# Designing a minibinder against a DUF6673 domain-containing protein

The target was a DUF6673 domain-containing protein.

Target sequence: MRANVSGKKIDSIRVDTGVKKIEVNDEGETISLNFADQSFPARYFAMVDEFQAQQDVFRQEAEQLDREREEKKLSEYDHSRKVAAFNLKIHEFFKDRVDGLFGEGTCRKVFGDIVPSLDLYVDFINQLAPYFEKYSKERQKKLMQKYNPKRKGNV

Starting binder sequence: SLKTVRDKFQLFVLILINALAEFNYYNVKAQAEDPDSEAVKKAEKEAKKIRKQYRKSLKAMLKKAKKEGDDEETQRLIELIEKALAN

Modelled complex:
């Protein structure tokens, strides 16, 4: 954001924070990829551990619901209710984590006010993944440009 | 069906973990002044290991899905797995 100044020069310093923004909806809203956040590797490991642990929990719940239907312990209506609740639980788990990775409101911006199918989460991640390498390379290029001119001048 | 929901959940977790490993690698690489640092090499090795297991898991899921049926939901799952393997 640029301050509007009344006829005076203002000295300024800009630090390249390594944040890259990607538009995700027709309103032009963006999510952020942060390539200068030193805390990210630790948060990555914690999140992978959490996904792996939760995967086993959800798998066991799905298998239990299958057994209850196969054993005819549930009416079709009660089974449908439990499946719907299970889908919502899965959605909220992924929403909280995706918003944590890419910024508050990411799921709302990408999917709108719906409970998206898992196919939509897959589509989002597949479209986002190519930008990981692209922006890493851009940041490395900027570092090499700053580094190489000064090194050649001193040698 | 719940079987298909379970399988799509498993597929998404695999895709997400693989994508996060790539993101971690490229994040570590972008922050490093030396691209040959031990941290960058460790993150690259981890991402390759996760991608290898990811692809093995996808191939196993695909084989199972093709055996289990030809209903519409199973065919959509097969298409998603094949799309993921093409990347």
């Amino acid at each position: 954001m640029r301050a509007n100044v009344s006829g005076k020069k203002i000295d300024s310093i800009r630090v390249d924070t390594g944040v890259k923004k990607i538009e995700v909806n027709d309103e032009g809203e963006t999510i952020s990829l942060n390539f200068a956040d030193q805390s990210f590797p630790a948060r990555y490991f914690a999140m992978v551990d959490e996904f792996q642990a939760q995967q086993d929990v959800f798998r066991q719940e799905a298998e239990q619901l299958d057994r209850e239907r196969e054993e005819k312990k549930l009416s079709e209506y009660d089974h449908s209710r439990k499946v719907a609740a299970f889908n919502l639980k899965i959605h909220e788990f992924f929403k909280d984590r995706v918003d944590g990775l890419f910024g508050e409101g990411t799921c709302r911006k990408v999917f709108g006010d719906i409970v998206p199918s898992l196919d939509l989460y897959v589509d989002f991640i597949n479209q986002l993944a190519p930008y990981f390498e692209k922006y890493s390379k851009e940041r490395q290029k900027k570092l090499m440009q700053k580094y190489n001119p000064k090194r050649k001048g001193n040698v | 069906s719940l079987k298909t929901v379970r399988d799509k959940f498993q597929l998404f977790v695999l895709i997400l973990i693989n994508a996060l490993a790539e993101f971690n690698y490229y994040n570590v690489k972008a922050q490093a002044e030396d691209p040959d640092s031990e941290a960058v090499k460790k993150a690259e090795k981890e991402a390759k290991k996760i991608r290898k297991q990811y692809r093995k898991s996808l191939k196993a899921m695909l084989k199972k899905a093709k055996k289990e049926g030809d209903d519409e939901e199973t065919q959509r799952l097969i298409e998603l797995i094949e799309k993921a393997l093409a990347n």

All structures and outcomes here came from computational predictions of the binding interface, and none was measured.

Step 1. The binder received three substitutions: Phe12 to Trp, Asn24 to Met and Val28 to Leu. Phe12 had nestled among the target's Phe94, Tyr121, Val122 and Ile125, while Asn24 met target Tyr44 and Val28 grazed target Pro41. The variant came out behind in the prediction and was dropped. It could not be placed reliably on the target, so crowding by the larger tryptophan was only one possible explanation.

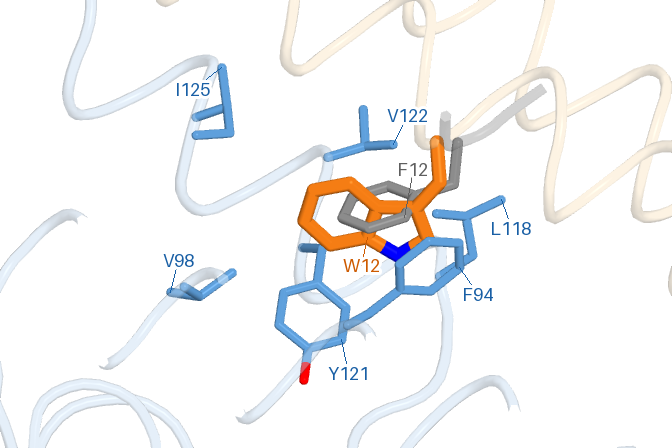
Binder Phe12 to Trp near target Phe94, Tyr121 and Ile125, with the old side chain gray, the new one orange and target residues blue. Throughout, dashed lines are the polar contacts of just the one model drawn; some don't hold up in repeat predictions, and the text doesn't count them.

Step 2. Lys8 to His was paired with Glu46 to Phe. Lys8 had rested against target Leu118 and formed a salt bridge with target Asp119, while Glu46, on the binder's second helix, hydrogen-bonded to target Tyr44. Predicted binding was reduced, and the starting design stayed. The new arrangement was uncertain, but giving up those polar interactions was a plausible cost.

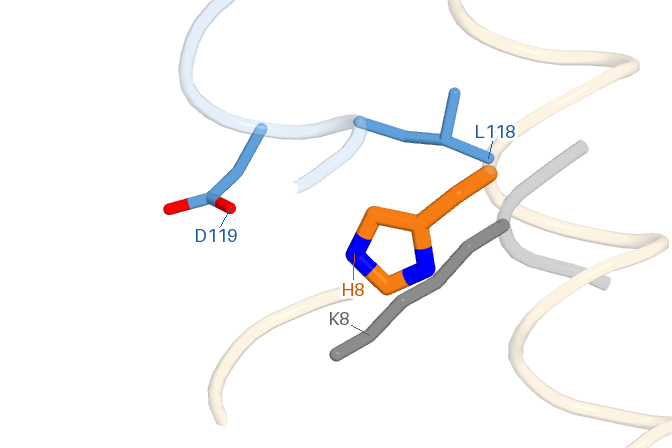
Binder Lys8 to His beside target Leu118 and Asp119.

Step 3. Val5 to Arg changed a residue early in the binder's first helix that had only brushed the target's Phe86, Asn87 and Leu118. This design was predicted to bind more weakly and was set aside. No dependable geometry emerged, though a long, charged side chain probably suited these largely nonpolar surroundings poorly.

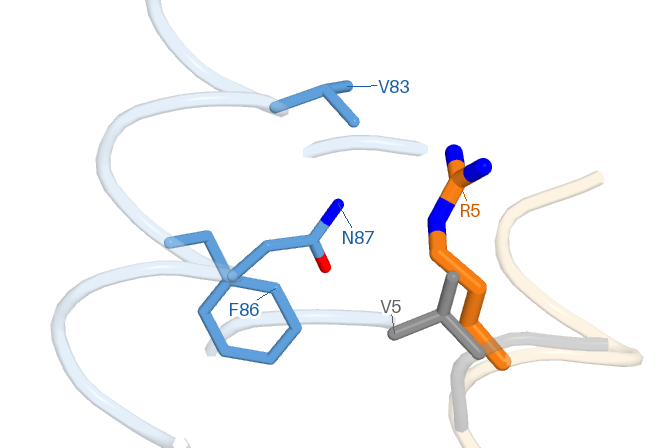
Binder Val5 to Arg near target Val83, Phe86 and Asn87.

Step 4. Ala30 to Tyr, Gln31 to Ile and Glu46 to Trp came together. Ala30 had sat against target Phe35, Ser136 and Arg139. Gln31 had touched target Ala36 and Gln38 and hydrogen-bonded to the backbone of target Asp37, while Glu46 bonded to target Tyr44. The trio underperformed in silico and was discarded. With its placement unresolved, added bulk and lost hydrogen bonds were both possible causes.

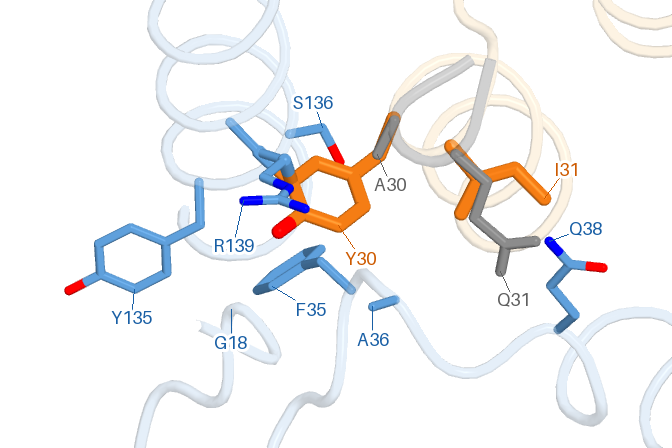
Binder Ala30 to Tyr and Gln31 to Ile among target Phe35, Gln38, Ser136 and Arg139.

Step 5. Gln31 to Tyr, on its own, replaced the amide that had reached the target's backbone at Asp37. The prediction put it behind the starting design, so glutamine stayed. The new contacts could not be trusted, but a rigid aromatic ring may have fitted this target loop less well than a slimmer polar group.

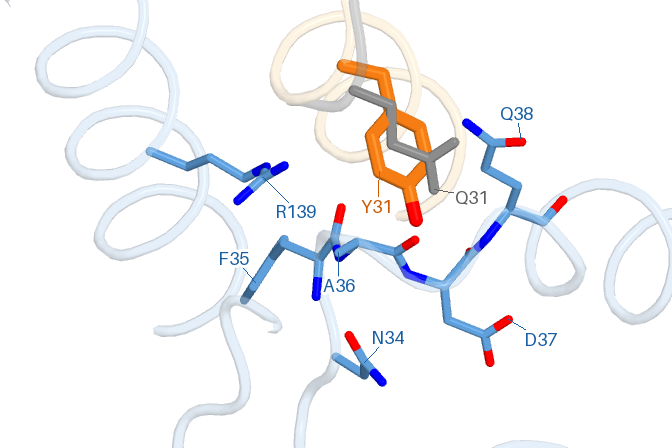
Binder Gln31 to Tyr beside target Phe35, Ala36, Asp37 and Gln38.

Step 6. This step combined Lys8 to Ile, Phe12 to Trp and Asn24 to Phe. The old residues had, respectively, paired with target Asp119, occupied the hydrophobic patch around target Phe94 and touched target Tyr44. Predicted binding was reduced, and none was kept. The complex was too uncertain to assign blame, although this was the second setback involving Trp12 and the second involving the loss of Lys8.

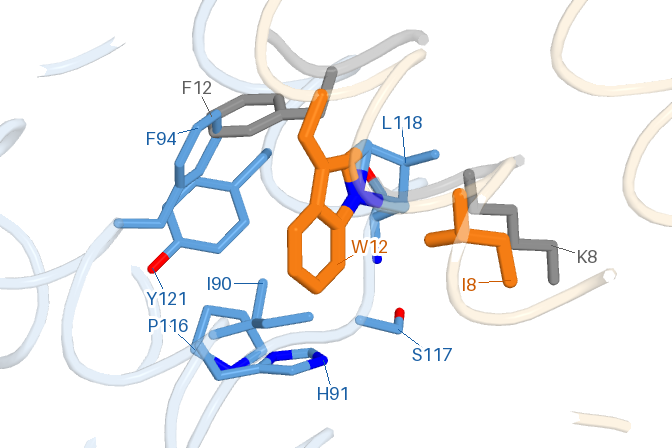
Binder Phe12 to Trp and Lys8 to Ile near target Ile90, Phe94, Leu118 and Tyr121.

Step 7. Ile17 to Tyr was joined by Tyr26 to Phe. Ile17 had leaned on target Phe51, and Tyr26 had lain along target Phe132, Glu133 and Ser136, with a backbone hydrogen bond to that serine. The pair underperformed in silico, leaving the starting design in place. There was no reliable binding position, and hence no contacts to explain why.

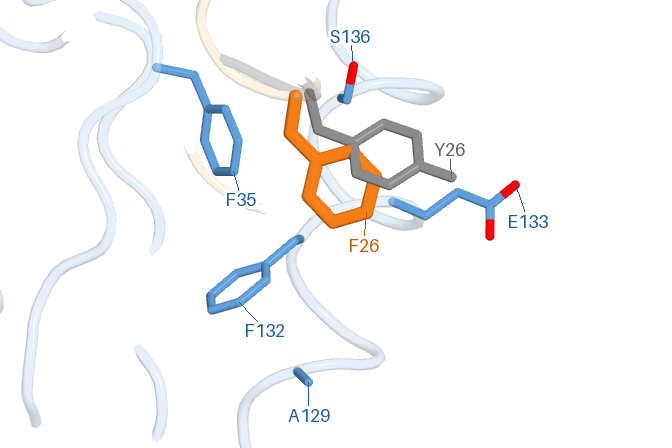
Binder Tyr26 to Phe, overlaid on the earlier design's pose, near target Phe132, Glu133 and Ser136.

Step 8. Ile15 to Leu altered a residue midway along the binder's first helix that had contacted target Val122. It came out ahead in the prediction and became the best design so far. Leu15 kept that contact and also reached target Ile125. Elsewhere, binder Phe23 met target Phe102, while binder Leu80 and Lys83 met target Leu118 and Val122, respectively. Leucine branches farther from the backbone than isoleucine and favors helices, which may have let it settle better against this nonpolar surface.

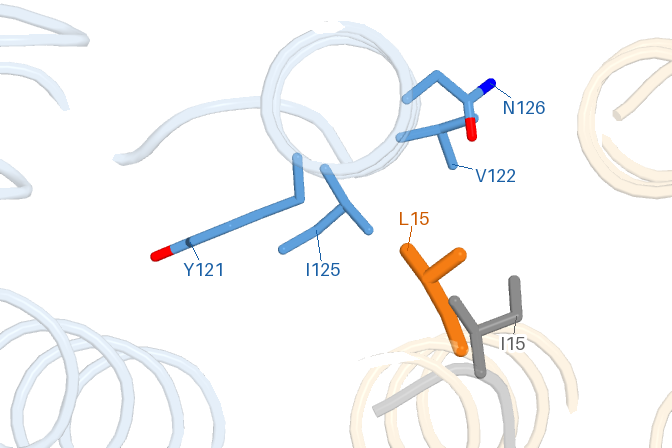
Binder Ile15 to Leu beside target Val122, Ile125 and Asn126.

Step 9. Leu15 to Ile was combined with Asn87 to Gln. Leu15 had touched target Val122 and Ile125, and Asn87, the binder's last residue, had touched target Asn126. The variant was predicted to bind far more weakly, so Leu15 and Asn87 remained. Its position on the target was unclear. Undoing the previous gain probably explained part of the drop, and the longer glutamine may have added to it.

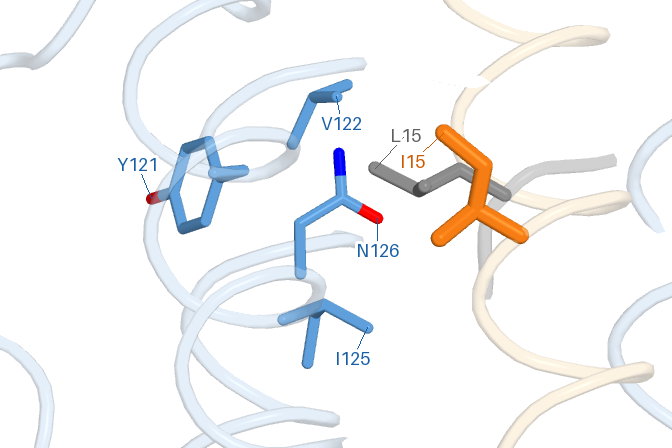
Binder Leu15 to Ile beside target Val122, Ile125 and Asn126.

Step 10. The substitutions were Lys8 to Gln, Tyr26 to Gln and Ala32 to Ile. In the best design so far, Lys8 touched target Leu118 without its earlier salt bridge, Tyr26 lay along target Phe132, Glu133 and Ser136, and Ala32 made a backbone hydrogen bond to target Gln140. Predicted binding was essentially unchanged, and the set was not adopted. Both glutamines preserved the old contacts, and Gln26 added a hydrogen bond to target Ser136. Ile32 had no lasting partner, but binder Lys29 and Glu33 gained contacts with target Gln140 and Tyr147, so gains and losses may have balanced.

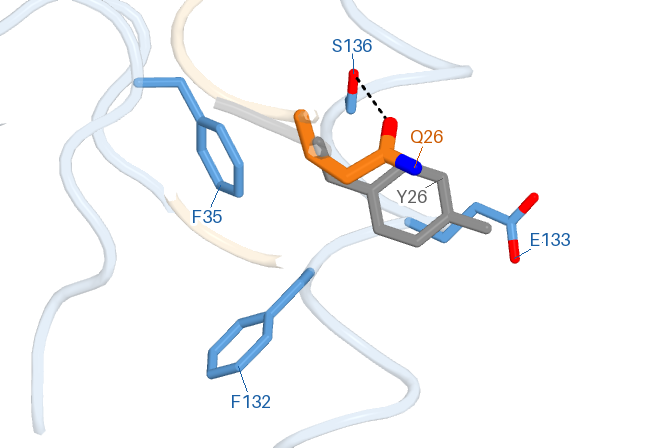
Binder Tyr26 to Gln near target Phe132, Glu133 and Ser136.

Step 11. Val5 to Phe came with Glu22 to Met. Val5 had been resting on target Phe86 and Asn87, and Glu22 on target Phe132. The design came out far behind in the prediction and was dropped. Without a trustworthy model of the complex, the loss could not be traced to either substitution.

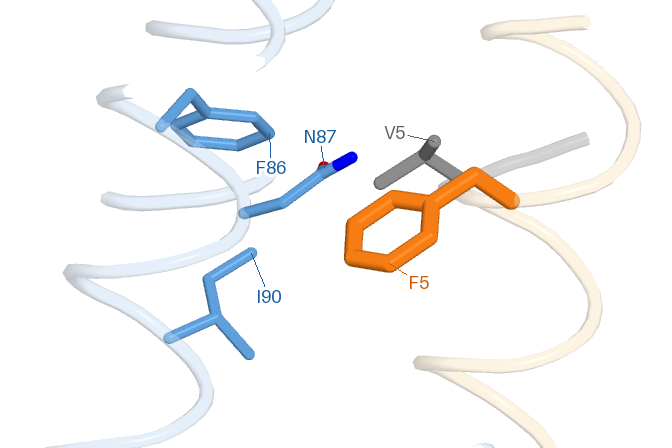
Binder Val5 to Phe near target Phe86, Asn87 and Ile90.

Step 12. Ile17 to Lys, Leu20 to Ala and Asp36 to Asn were made together. Ile17 had touched target Phe51, Leu20 had pressed against target Tyr44, Met47, Phe51 and Leu101, and Asp36 sat in a binder loop with no consistent target contact. Predicted binding was greatly improved, and all three were carried forward. The binder shifted, placing Lys17 against target Val48 and Ala20 against target Tyr44 and Phe45, while Asn36 stayed unengaged. Binder Lys8 regained its salt bridge to target Asp119, and binder Arg6 moved from target Ala62 to Arg59, although contacts with target Asn87 and Ile90 were lost. The smaller alanine may have allowed the helix to reseat, but no variant tested it alone.

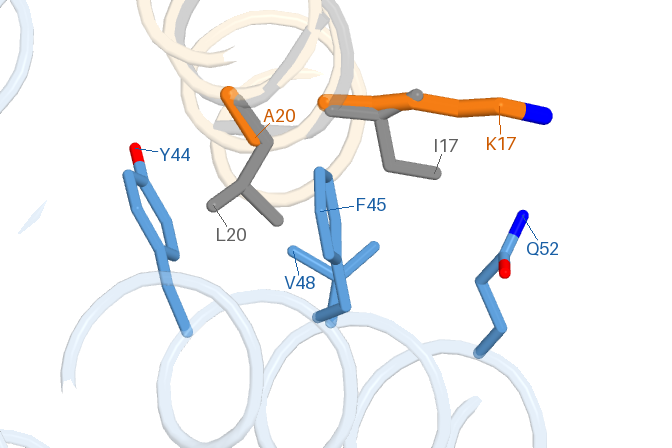
Binder Leu20 to Ala and Ile17 to Lys near target Tyr44, Phe45 and Val48, with the old binder overlaid on the new pose.

Step 13. Ala19 to Thr and Phe23 to Tyr changed residues one helical turn apart. Ala19 had contacted target Phe132, and Phe23 had sat among target Phe35, Phe40 and Pro41. The pair outperformed the best design so far in silico and was kept. Thr19 hydrogen-bonded to target Tyr44 and touched target Ile125 and Ala129, while Tyr23 added target Tyr44 and Phe132 to the ring's existing neighbors. Farther away, binder Arg6 formed a salt bridge with target Glu63 and binder Gln10 bonded to target Gln55. Binder Leu16 lost its hold on target Tyr44, but binder Glu22 no longer sat close to the like-charged target Glu133. Fuller packing and better polar pairing probably contributed, though the two substitutions could not be separated.

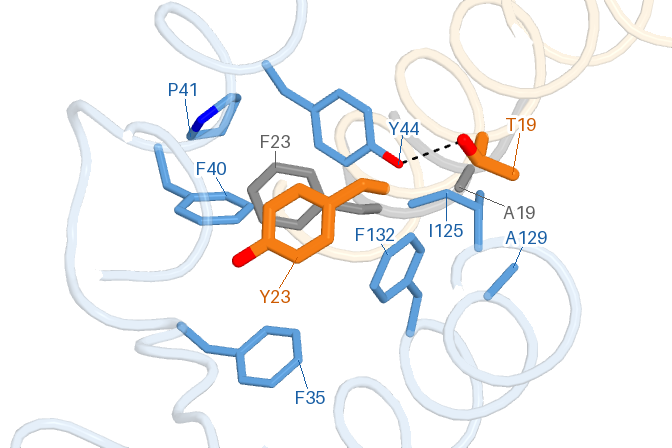
Binder Phe23 to Tyr and Ala19 to Thr among target Phe35, Phe40, Tyr44, Ile125 and Phe132.

Step 14. Val5 to Phe returned, this time with Gln31 to Asn. Val5 now only skimmed target Ile90 and Leu118, and Gln31 hydrogen-bonded to target Gln38 and the backbone of target Phe35. The result was predicted to bind more tightly and became the best design so far. Phe5 reached the target's Phe58, Ala62, Phe86, Ile90 and Leu118. Asn31 kept the backbone bond and exchanged target Gln38 for Arg139. Either the filled hydrophobic pocket or the new hydrogen bond could have helped. The contrast with step 11 suggested that Phe5 depended on the reseated helix, or that Met22 had caused the earlier loss.

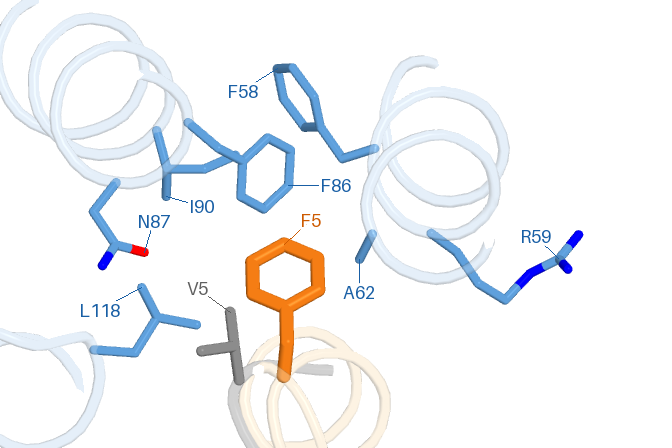
Binder Val5 to Phe among target Phe58, Ala62, Phe86, Ile90 and Leu118.

Step 15. Phe5 to Leu was paired with Tyr26 to Gln. Phe5 had spanned the pocket between target Phe58 and Leu118, and Tyr26 still lay along target Phe132, Glu133 and Ser136. The prediction came out about level, and neither was retained. Leu5 held on to target Phe86, Ile90 and Leu118 but lost Phe58 and Ala62. Gln26 added contact with target Phe35 and a hydrogen bond to target Ser136, while binder Lys29 lost its backbone bond to target Gln140. Leucine may have been sufficient, or glutamine may have offset its shorter reach.

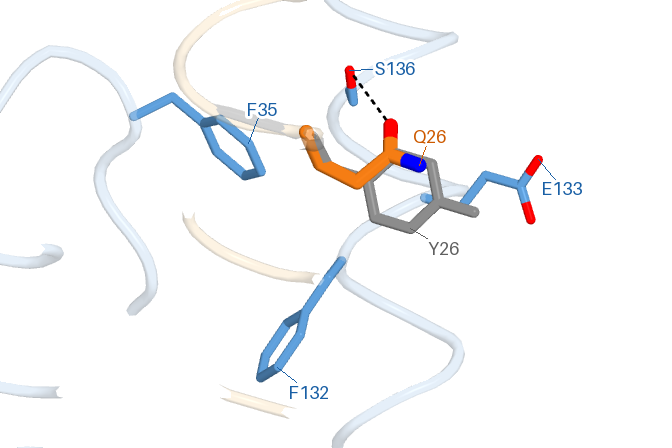
Binder Tyr26 to Gln beside target Phe35, Phe132, Glu133 and Ser136.

Step 16. Ala84 to Leu enlarged a residue on the binder's third helix that had just reached target Asn126. Predicted binding was about the same, so alanine stayed. Leu84 settled against target Val122 and Asn126, but binder Leu11 lost contact with that valine, and binder Lys29 lost its bond to target Gln140. The extra bulk seemed merely to trade one contact for another.

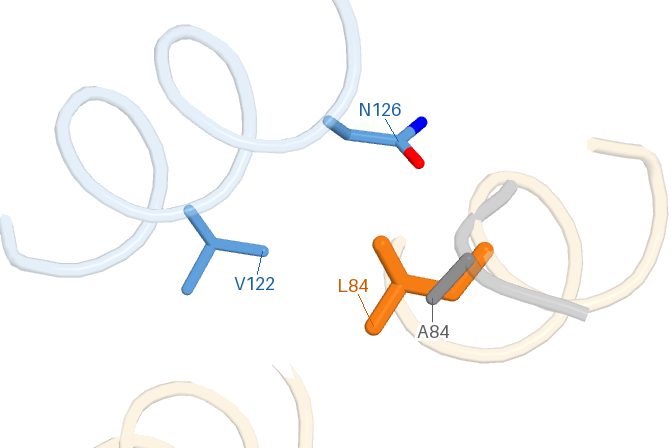
Binder Ala84 to Leu beside target Val122 and Asn126.

The best design overall came from step 14. It carried Val5 to Phe, Ile15 to Leu, Ile17 to Lys, Ala19 to Thr, Leu20 to Ala, Phe23 to Tyr, Gln31 to Asn and Asp36 to Asn. It was predicted to bind far more tightly than the starting design, with a confidently modelled interface.

Final binder sequence: SLKTFRDKFQLFVLLLKNTAAEYNYYNVKANAEDPNSEAVKKAEKEAKKIRKQYRKSLKAMLKKAKKEGDDEETQRLIELIEKALAN

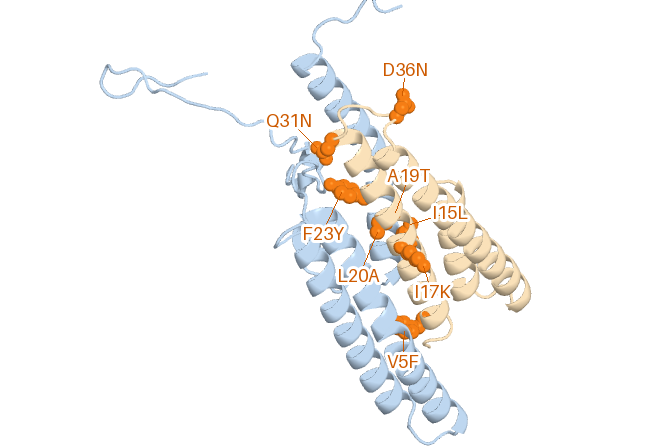
The whole final complex, with the target pale blue, the binder pale orange and side chains that differ from the start as orange spheres.

Against this target, the predictions favored one long binder helix with a mostly hydrophobic face. Binder Leu2 and Phe5 covered the area around target Phe86, and leucine at position 5 was tolerated alongside Gln26. Binder Phe9, Phe12, Val13 and Leu16 formed the center, over target Phe51, Phe94 and Ile125. Leucine over isoleucine at position 15 was the only gain isolated to a single substitution.

Farther along, the favored combinations put a small Ala20 with Lys17, and a hydrogen-bonding Thr19 with an aromatic Tyr23, around target Tyr44 and Val48. Polar residues served at the edges: binder Lys8 paired with target Asp119, and binder Asn27 and Asn31 bonded to the backbone of target Phe35. Position 26 accepted tyrosine or glutamine in the combinations tried.

The predictions argued against arginine at binder position 5 and tyrosine at 31. Tryptophan at 12 and large hydrophobic residues at 24 or 46 were also suspect, although they appeared only alongside other substitutions and in uncertain structures. Added bulk was no general remedy: it brought no predicted gain at position 84, and the step that greatly improved predicted binding included making a central side chain smaller.